# Shaping a minibinder against an archaeal acetate–CoA ligase

A phenylalanine stood out from a short, greasy helix on our target, the beta subunit of an archaeal ADP-forming acetate–CoA ligase I. Around it lay the site for a 73-residue helical minibinder.

Target sequence: MSLLGFDESIALMKRYGVRVPEFELAKGADEAARLAAKLGYPVALKVASEKIIHKSDVGGVKLNLRDAAEVRRAYGDIAHAVGKANSGRMLVQKMAPGGVELIVGGKQDAQFGPVLAFGIGGIFVEVFKDVSLRICPIDKVEAKKMMHEIKGYPILKGMRGMKPVDEEALAELLVSVSKLMAENDVKELDLNPVIAYAHGYVAVDARVIS

Starting binder: MSEDEEDRELYEALEKLAQAFEAGDEDEFRKYLKKFGIEVPEDAQLDRKYMKKLLIRAFEYFVERLEKREKKR

The two are predicted to dock like this:
Amino acid sequence: MSLLGFDESIALMKRYGVRVPEFELAKGADEAARLAAKLGYPVALKVASEKIIHKSDVGGVKLNLRDAAEVRRAYGDIAHAVGKANSGRMLVQKMAPGGVELIVGGKQDAQFGPVLAFGIGGIFVEVFKDVSLRICPIDKVEAKKMMHEIKGYPILKGMRGMKPVDEEALAELLVSVSKLMAENDVKELDLNPVIAYAHGYVAVDARVIS
Amino acid sequence: MSEDEEDRELYEALEKLAQAFEAGDEDEFRKYLKKFGIEVPEDAQLDRKYMKKLLIRAFEYFVERLEKREKKR
Repeated sequence: MSLLGFDESIALMKRYGVRVPEFELAKGADEAARLAAKLGYPVALKVASEKIIHKSDVGGVKLNLRDAAEVRRAYGDIAHAVGKANSGRMLVQKMAPGGVELIVGGKQDAQFGPVLAFGIGGIFVEVFKDVSLRICPIDKVEAKKMMHEIKGYPILKGMRGMKPVDEEALAELLVSVSKLMAENDVKELDLNPVIAYAHGYVAVDARVIS
Repeated sequence: MSEDEEDRELYEALEKLAQAFEAGDEDEFRKYLKKFGIEVPEDAQLDRKYMKKLLIRAFEYFVERLEKREKKR
């Protein structure tokens, strides 16, 4: 098993039409600050290394950076925290607007083959275990059904001053991820979070193990 | 007081309730449980199993409230 590198993960996401945030790659603190200004604040800064599975655990992620000084400081902090695991590149991403945070996962099951999971992030998956499952591949009808099966489905219809999420775009995402799992030798896939909006979504993070 | 503000406040209360549950903080748990219209006897002991049942009831209350709002439209 090995974690896919950033370039491979992005290529795989794009091949299956999975939407990811606009990003730039920077080779130094000054370049990171210039690219952040171009993308628009606030931004996230993340280590771009295939050797690090859980970037937050090792200090490889800084979020909500509001100006060039914060970006430069964060760059130095990440570089020091990750040390020799640093690839010499860091990912600069515009922070996605708030929305409904979802989790889309895939895993090879010894009995059932590739299995797709869907749920609302945070306490709903972690505490309430509110997840629906499907054997891959699925079509759009099954994708919509698996979204409706979670107990928290009414949250997708709107809360916290938000309009209903774009269930059509999310169904397309689920179909695309199920197809990805069925057509590739991927052991584990974790899109966390996927942020859903009234129009569209963005998969902010992807972890792919093959 | 808009319905959206009420929904946001109740969602935040649910998050606090879940955090208190995970921390085993009975005082904080009782504090936020009241937001969901759940009455617990003053002399009841809140072991982890009972707290989990109450947490699930709070979640169901929140979901049902959202469903009722949707139907009024």

That phenylalanine was the target's Phe124. The binder's first helix lay against it, Ile123 and Val127, while its third helix covered Phe128, Pro154, Ile155 and Met159. Every structure and outcome here was computed for the modelled interface, and none was measured.

Each variant was compared with the working design, the best so far. Mutations were always in the binder, and their partners in the target.

## 1. Positions 7 and 22

We began with aspartate 7 to glutamate and glutamate 22 to leucine. Asp7 had no steady partner, and Glu22 rested against Val127.

The pair was predicted to be advantageous and entered the working design. Glu7 hydrogen-bonded to the backbone of Arg160, and Leu22 stayed against Val127. Longer reach and a better hydrophobic match were both plausible reasons, but neither was tested alone.

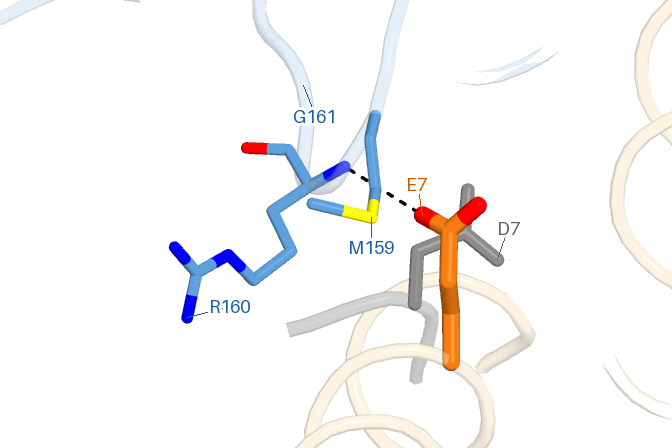
Aspartate 7 to glutamate near Met159, Arg160 and Gly161, with the old side chain gray, the new one orange and target residues blue. In every panel, a dashed line is a polar contact in that particular model; the discussion ignores those that don't recur across predictions.

## 2. Position 18

Next came alanine 18 to glycine, removing a methyl group that touched Ile123 and Val127.

This was computed to be unfavorable. Gly18 hardly reached either residue, although the binder's Glu70 gained a salt bridge to Lys157. Lost packing and glycine's poor helix propensity probably both counted.

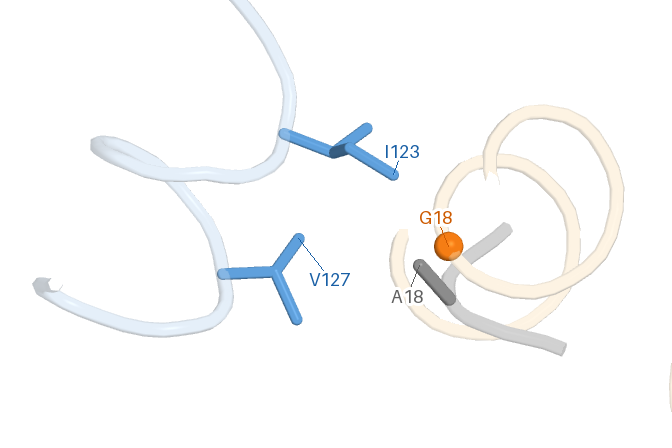
Alanine 18 to glycine beside Ile123 and Val127.

## 3. Position 18

Alanine 18 to glutamate put a longer, charged side chain where the methyl met Ile123 and Val127.

The mutation was predicted to be severely damaging, and the binder could not be placed reliably. A carboxylate probably suited this close, nonpolar spot in neither size nor charge.

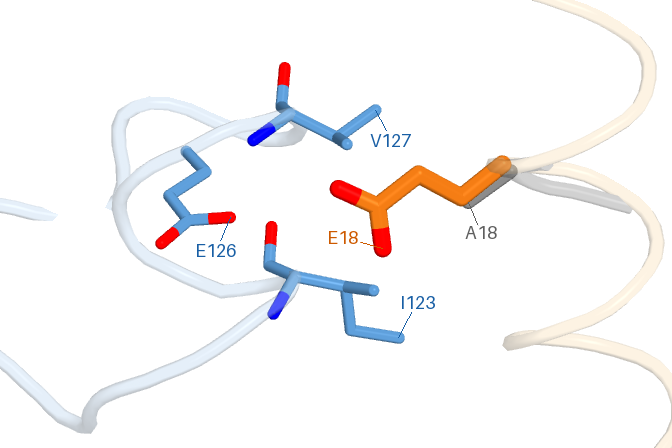
Alanine 18 to glutamate, laid onto the earlier design's pose, near Ile123, Glu126 and Val127.

## 4. Position 62

Phenylalanine 62 to valine replaced the ring that lay against Ile155 and Met159.

A far weaker binder was expected, with no trustworthy binding arrangement. Valine was presumably too short to cover those hydrophobic residues.

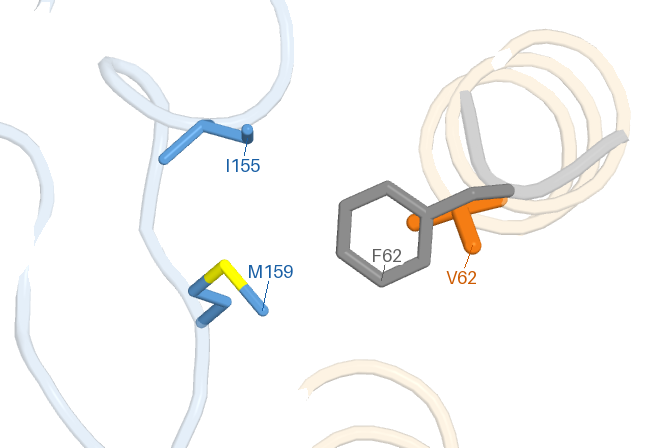
Phenylalanine 62 to valine beside Ile155 and Met159.

## 5. Positions 7 and 59

This variant combined glutamate 7 to tyrosine with phenylalanine 59 to tyrosine. Glu7 bonded to the Arg160 backbone, while Phe59 touched Phe124, Phe128, Asp130, Lys151 and Gly152.

Together they were computed to be unfavorable. Tyr59 hydrogen-bonded to Asp130 and the Gly152 backbone, but Tyr7 found no steady partner, and the binder's Phe62 lost Met159. The losses may have outweighed the new bonds, though either mutation could have been responsible.

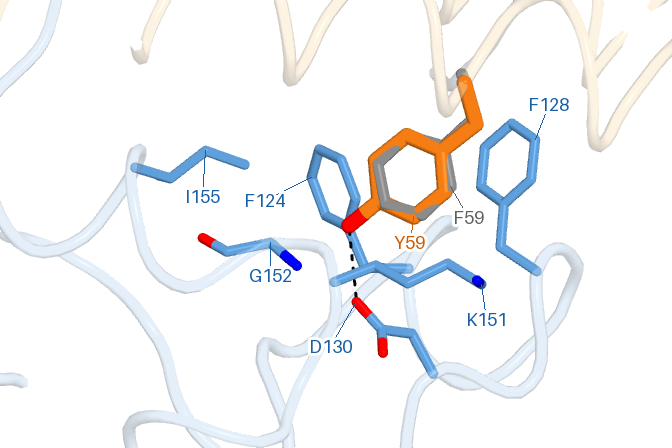
Phenylalanine 59 to tyrosine among Phe124, Phe128, Asp130, Lys151, Gly152 and Ile155.

## 6. Position 15

Glutamate 15 to leucine changed a residue that leaned on Ile123.

The result was expected to be a weaker binder. Leu15 added Phe124 as a partner, but the binder's Ala18 lost Val127, and its Arg69 displaced Arg8 as a neighbor of the target's Arg160. Lost packing and the approach of like charges may have cancelled the local gain.

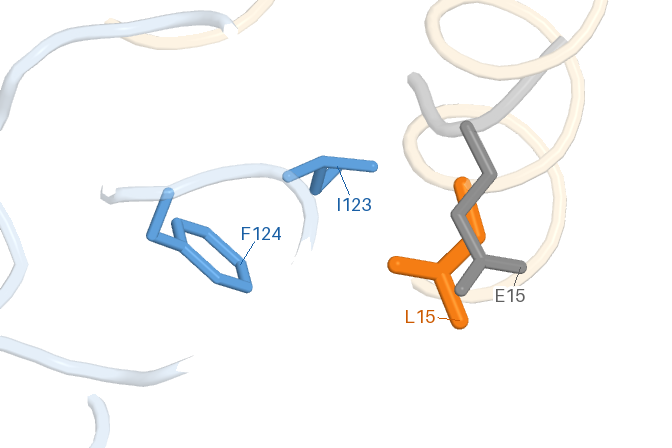
Glutamate 15 to leucine beside Ile123 and Phe124.

## 7. Position 70

Glutamate 70 to glutamine neutralized a side chain lying against Lys157.

This was computed to be favorable, and Gln70 joined the working design. It touched Pro154 and hydrogen-bonded to the backbones of Pro154 and Gly158. An amide can donate hydrogen bonds where a carboxylate cannot, which likely explained the gain.

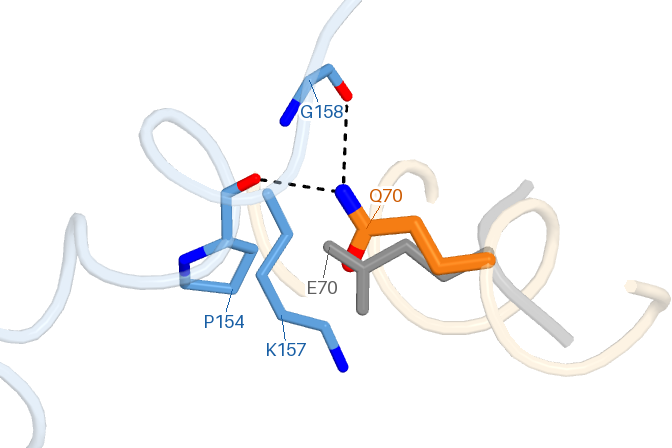
Glutamate 70 to glutamine near Pro154, Lys157 and Gly158.

## 8. Position 14

Leucine 14 to phenylalanine enlarged a residue nestled against Phe124 and Phe128.

It was predicted to be highly damaging, leaving the binder's placement uncertain. The rigid ring probably could not fit where leucine had.

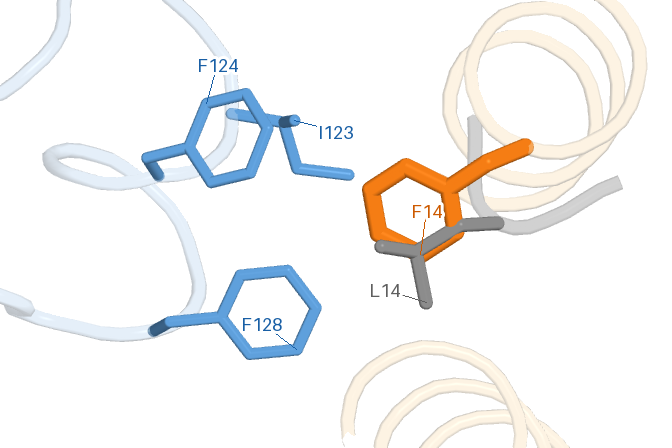
Leucine 14 to phenylalanine beside Ile123, Phe124 and Phe128.

## 9. Positions 56 and 63

Isoleucine 56 to leucine came with valine 63 to aspartate. Ile56 only grazed Phe128, whereas Val63 sat against Pro154.

The combination was computed to be strongly unfavorable, and no dependable complex emerged. A charge against the proline ring seemed the likelier cause, but it was not isolated.

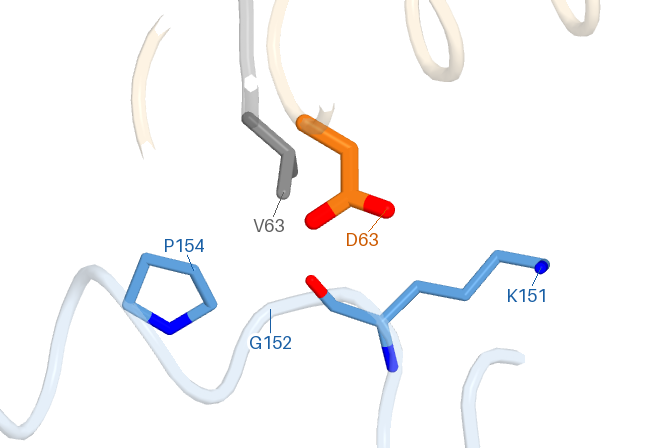
Valine 63 to aspartate near Lys151, Gly152 and Pro154.

## 10. Position 18

Alanine 18 to leucine offered Ile123 and Val127 a larger hydrophobic partner than the methyl they touched.

This variant was expected to be a much weaker binder and could not be positioned with confidence. Taken with glycine and glutamate, it suggested room for a methyl group and little more.

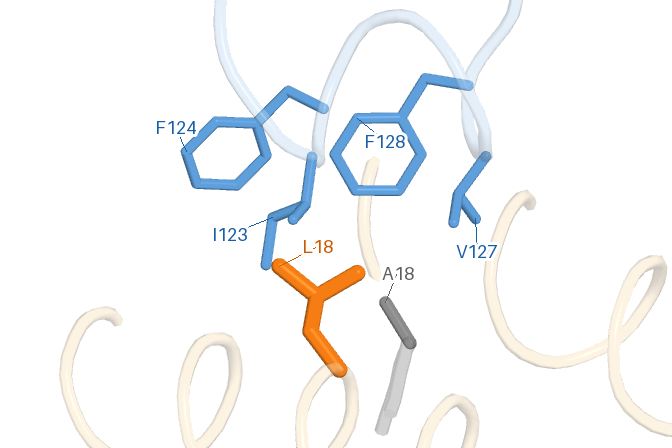
Alanine 18 to leucine among Ile123, Phe124, Val127 and Phe128.

## 11. Position 56

Isoleucine 56 to aspartate placed a charge at the rim, where isoleucine had brushed Phe128.

The mutation was predicted to be advantageous, so the working design took on Asp56. It too scarcely touched Phe128, while the binder's Leu14 gained contact with Ile123. A small shift in seating was possible, but the contacts gave no clear explanation.

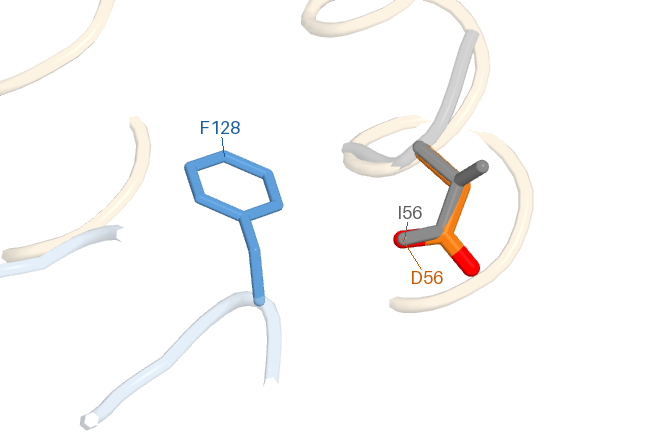
Isoleucine 56 to aspartate near Phe128.

## 12. Position 11

Tyrosine 11 to phenylalanine removed the hydroxyl from a ring touching Phe124 and Met159.

This was predicted to be tolerated, with no real gain, and Tyr11 stayed. Phe11 kept both partners, suggesting that the ring did the work.

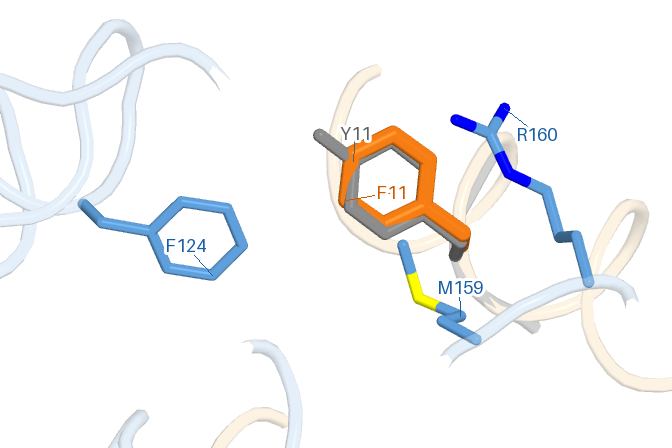
Tyrosine 11 to phenylalanine near Phe124, Met159 and Arg160.

## 13. Position 18

Alanine 18 to glycine returned on the updated working design, where Ala18 still met Ile123 and Val127.

Once more it was computed to be unfavorable. Gly18 made only glancing contact, and the binder's Leu14 lost Ile123, though Leu55 picked up Val127. The methyl apparently still filled a useful space.

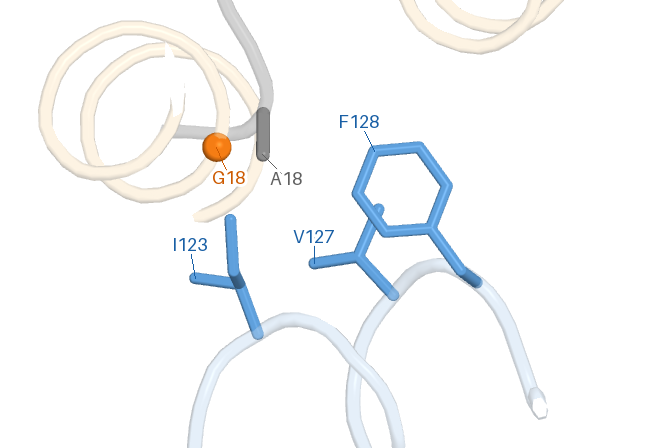
Alanine 18 to glycine near Ile123, Val127 and Phe128.

## 14. Positions 7 and 60

Here we had glutamate 7 to tryptophan and glutamate 60 to tryptophan. Glu7 held the Arg160 backbone, and Glu60 just reached Lys151.

The prediction was for a far weaker binder. Trp7 met Met159, Trp60 met Lys151, and the binder's Glu3 formed a salt bridge with Arg160. However, the backbone bond vanished, Arg8 lost Arg160, Phe59 lost Gly152 and Phe62 lost Met159. Either bulky ring, or both, may have unsettled the interface.

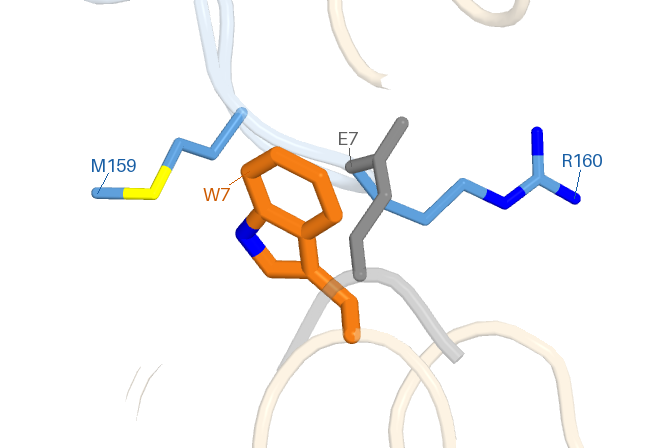
Glutamate 7 to tryptophan near Met159 and Arg160.

## 15. Position 4

Aspartate 4 to glutamate lengthened an acid resting against Arg160.

The change was computed to be neutral and was not kept. Glu4 touched the same arginine, so the extra reach apparently added nothing.

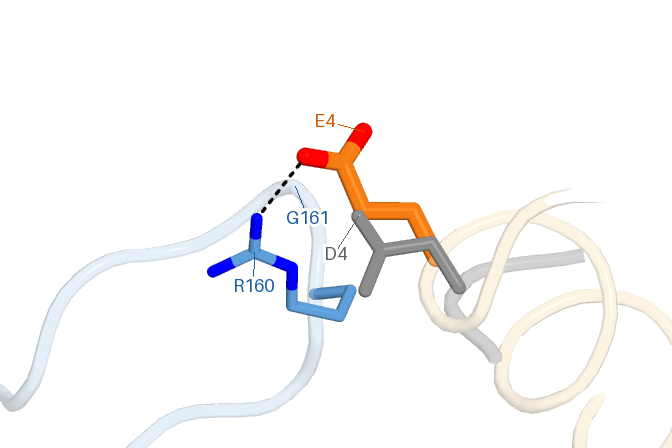
Aspartate 4 to glutamate near Arg160 and Gly161.

## 16. Position 60

Glutamate 60 to aspartate shortened the side chain that skimmed Lys151.

It was predicted to be tolerated without improvement, and Glu60 remained. Asp60 formed a salt bridge with Lys151, which the binder's Val63 now also touched. Such a bridge at the edge may have earned little against competing water.

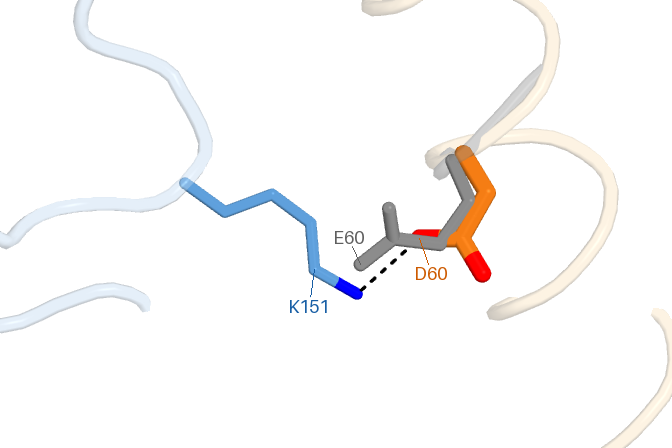
Glutamate 60 to aspartate beside Lys151.

## 17. Position 70

Glutamine 70 to methionine replaced the amide bonded to the Pro154 and Gly158 backbones.

This was predicted to be damaging. Met70 lay against Pro154 and Lys157 without those bonds, and the binder's Phe59 lost Gly152. Like glutamate, methionine lacked a side-chain donor, which probably explained glutamine's advantage over both.

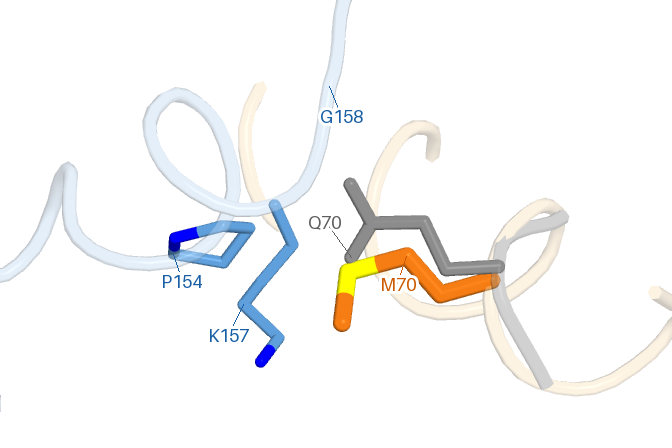
Glutamine 70 to methionine near Pro154, Lys157 and Gly158.

## What the target asked of a binder

The best design carried Glu7, Leu22, Asp56 and Gln70. Its modelled interface was confident, and it was expected to be a much stronger binder than the start.

Final binder: MSEDEEERELYEALEKLAQAFLAGDEDEFRKYLKKFGIEVPEDAQLDRKYMKKLLDRAFEYFVERLEKRQKKR

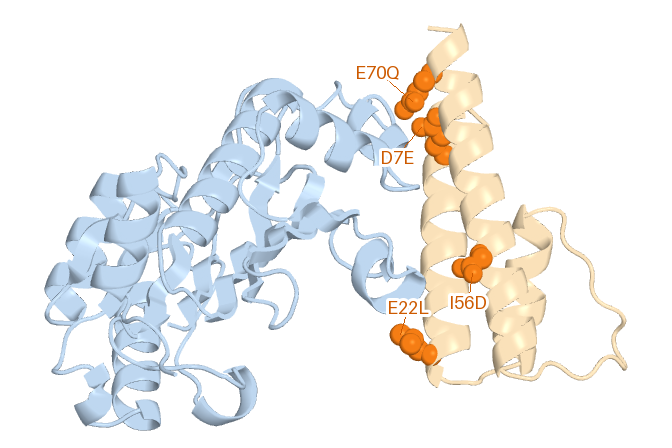
The final complex, with the target pale blue, the binder pale orange and side chains that differ from the start as orange spheres.

The predictions favored a closely fitted hydrophobic center. Against the target's Ile123-to-Phe128 stretch, that meant an aromatic ring at binder position 11, leucine at 14 and alanine at 18, supported by Leu22, Leu55 and Phe59. Over the target's Pro154, Ile155 and Met159, it meant a large ring at 62, alongside Val63 and Leu66.

At the edges, they favored polar side chains that reached the target's backbone: glutamine at 70 and, less certainly, glutamate at 7. Aspartate was preferred to isoleucine at 56, and either acid served at 4 and 60.

They argued against enlarging 14, shrinking 62, moving either way in size at 18, or placing leucine at 15. Aromatics at 7, tyrosine at 59, tryptophan at 60 and a charge at 63 were suspect, though seen only in pairs. Throughout, the predictions favored preserving the central fit over simply adding contacts.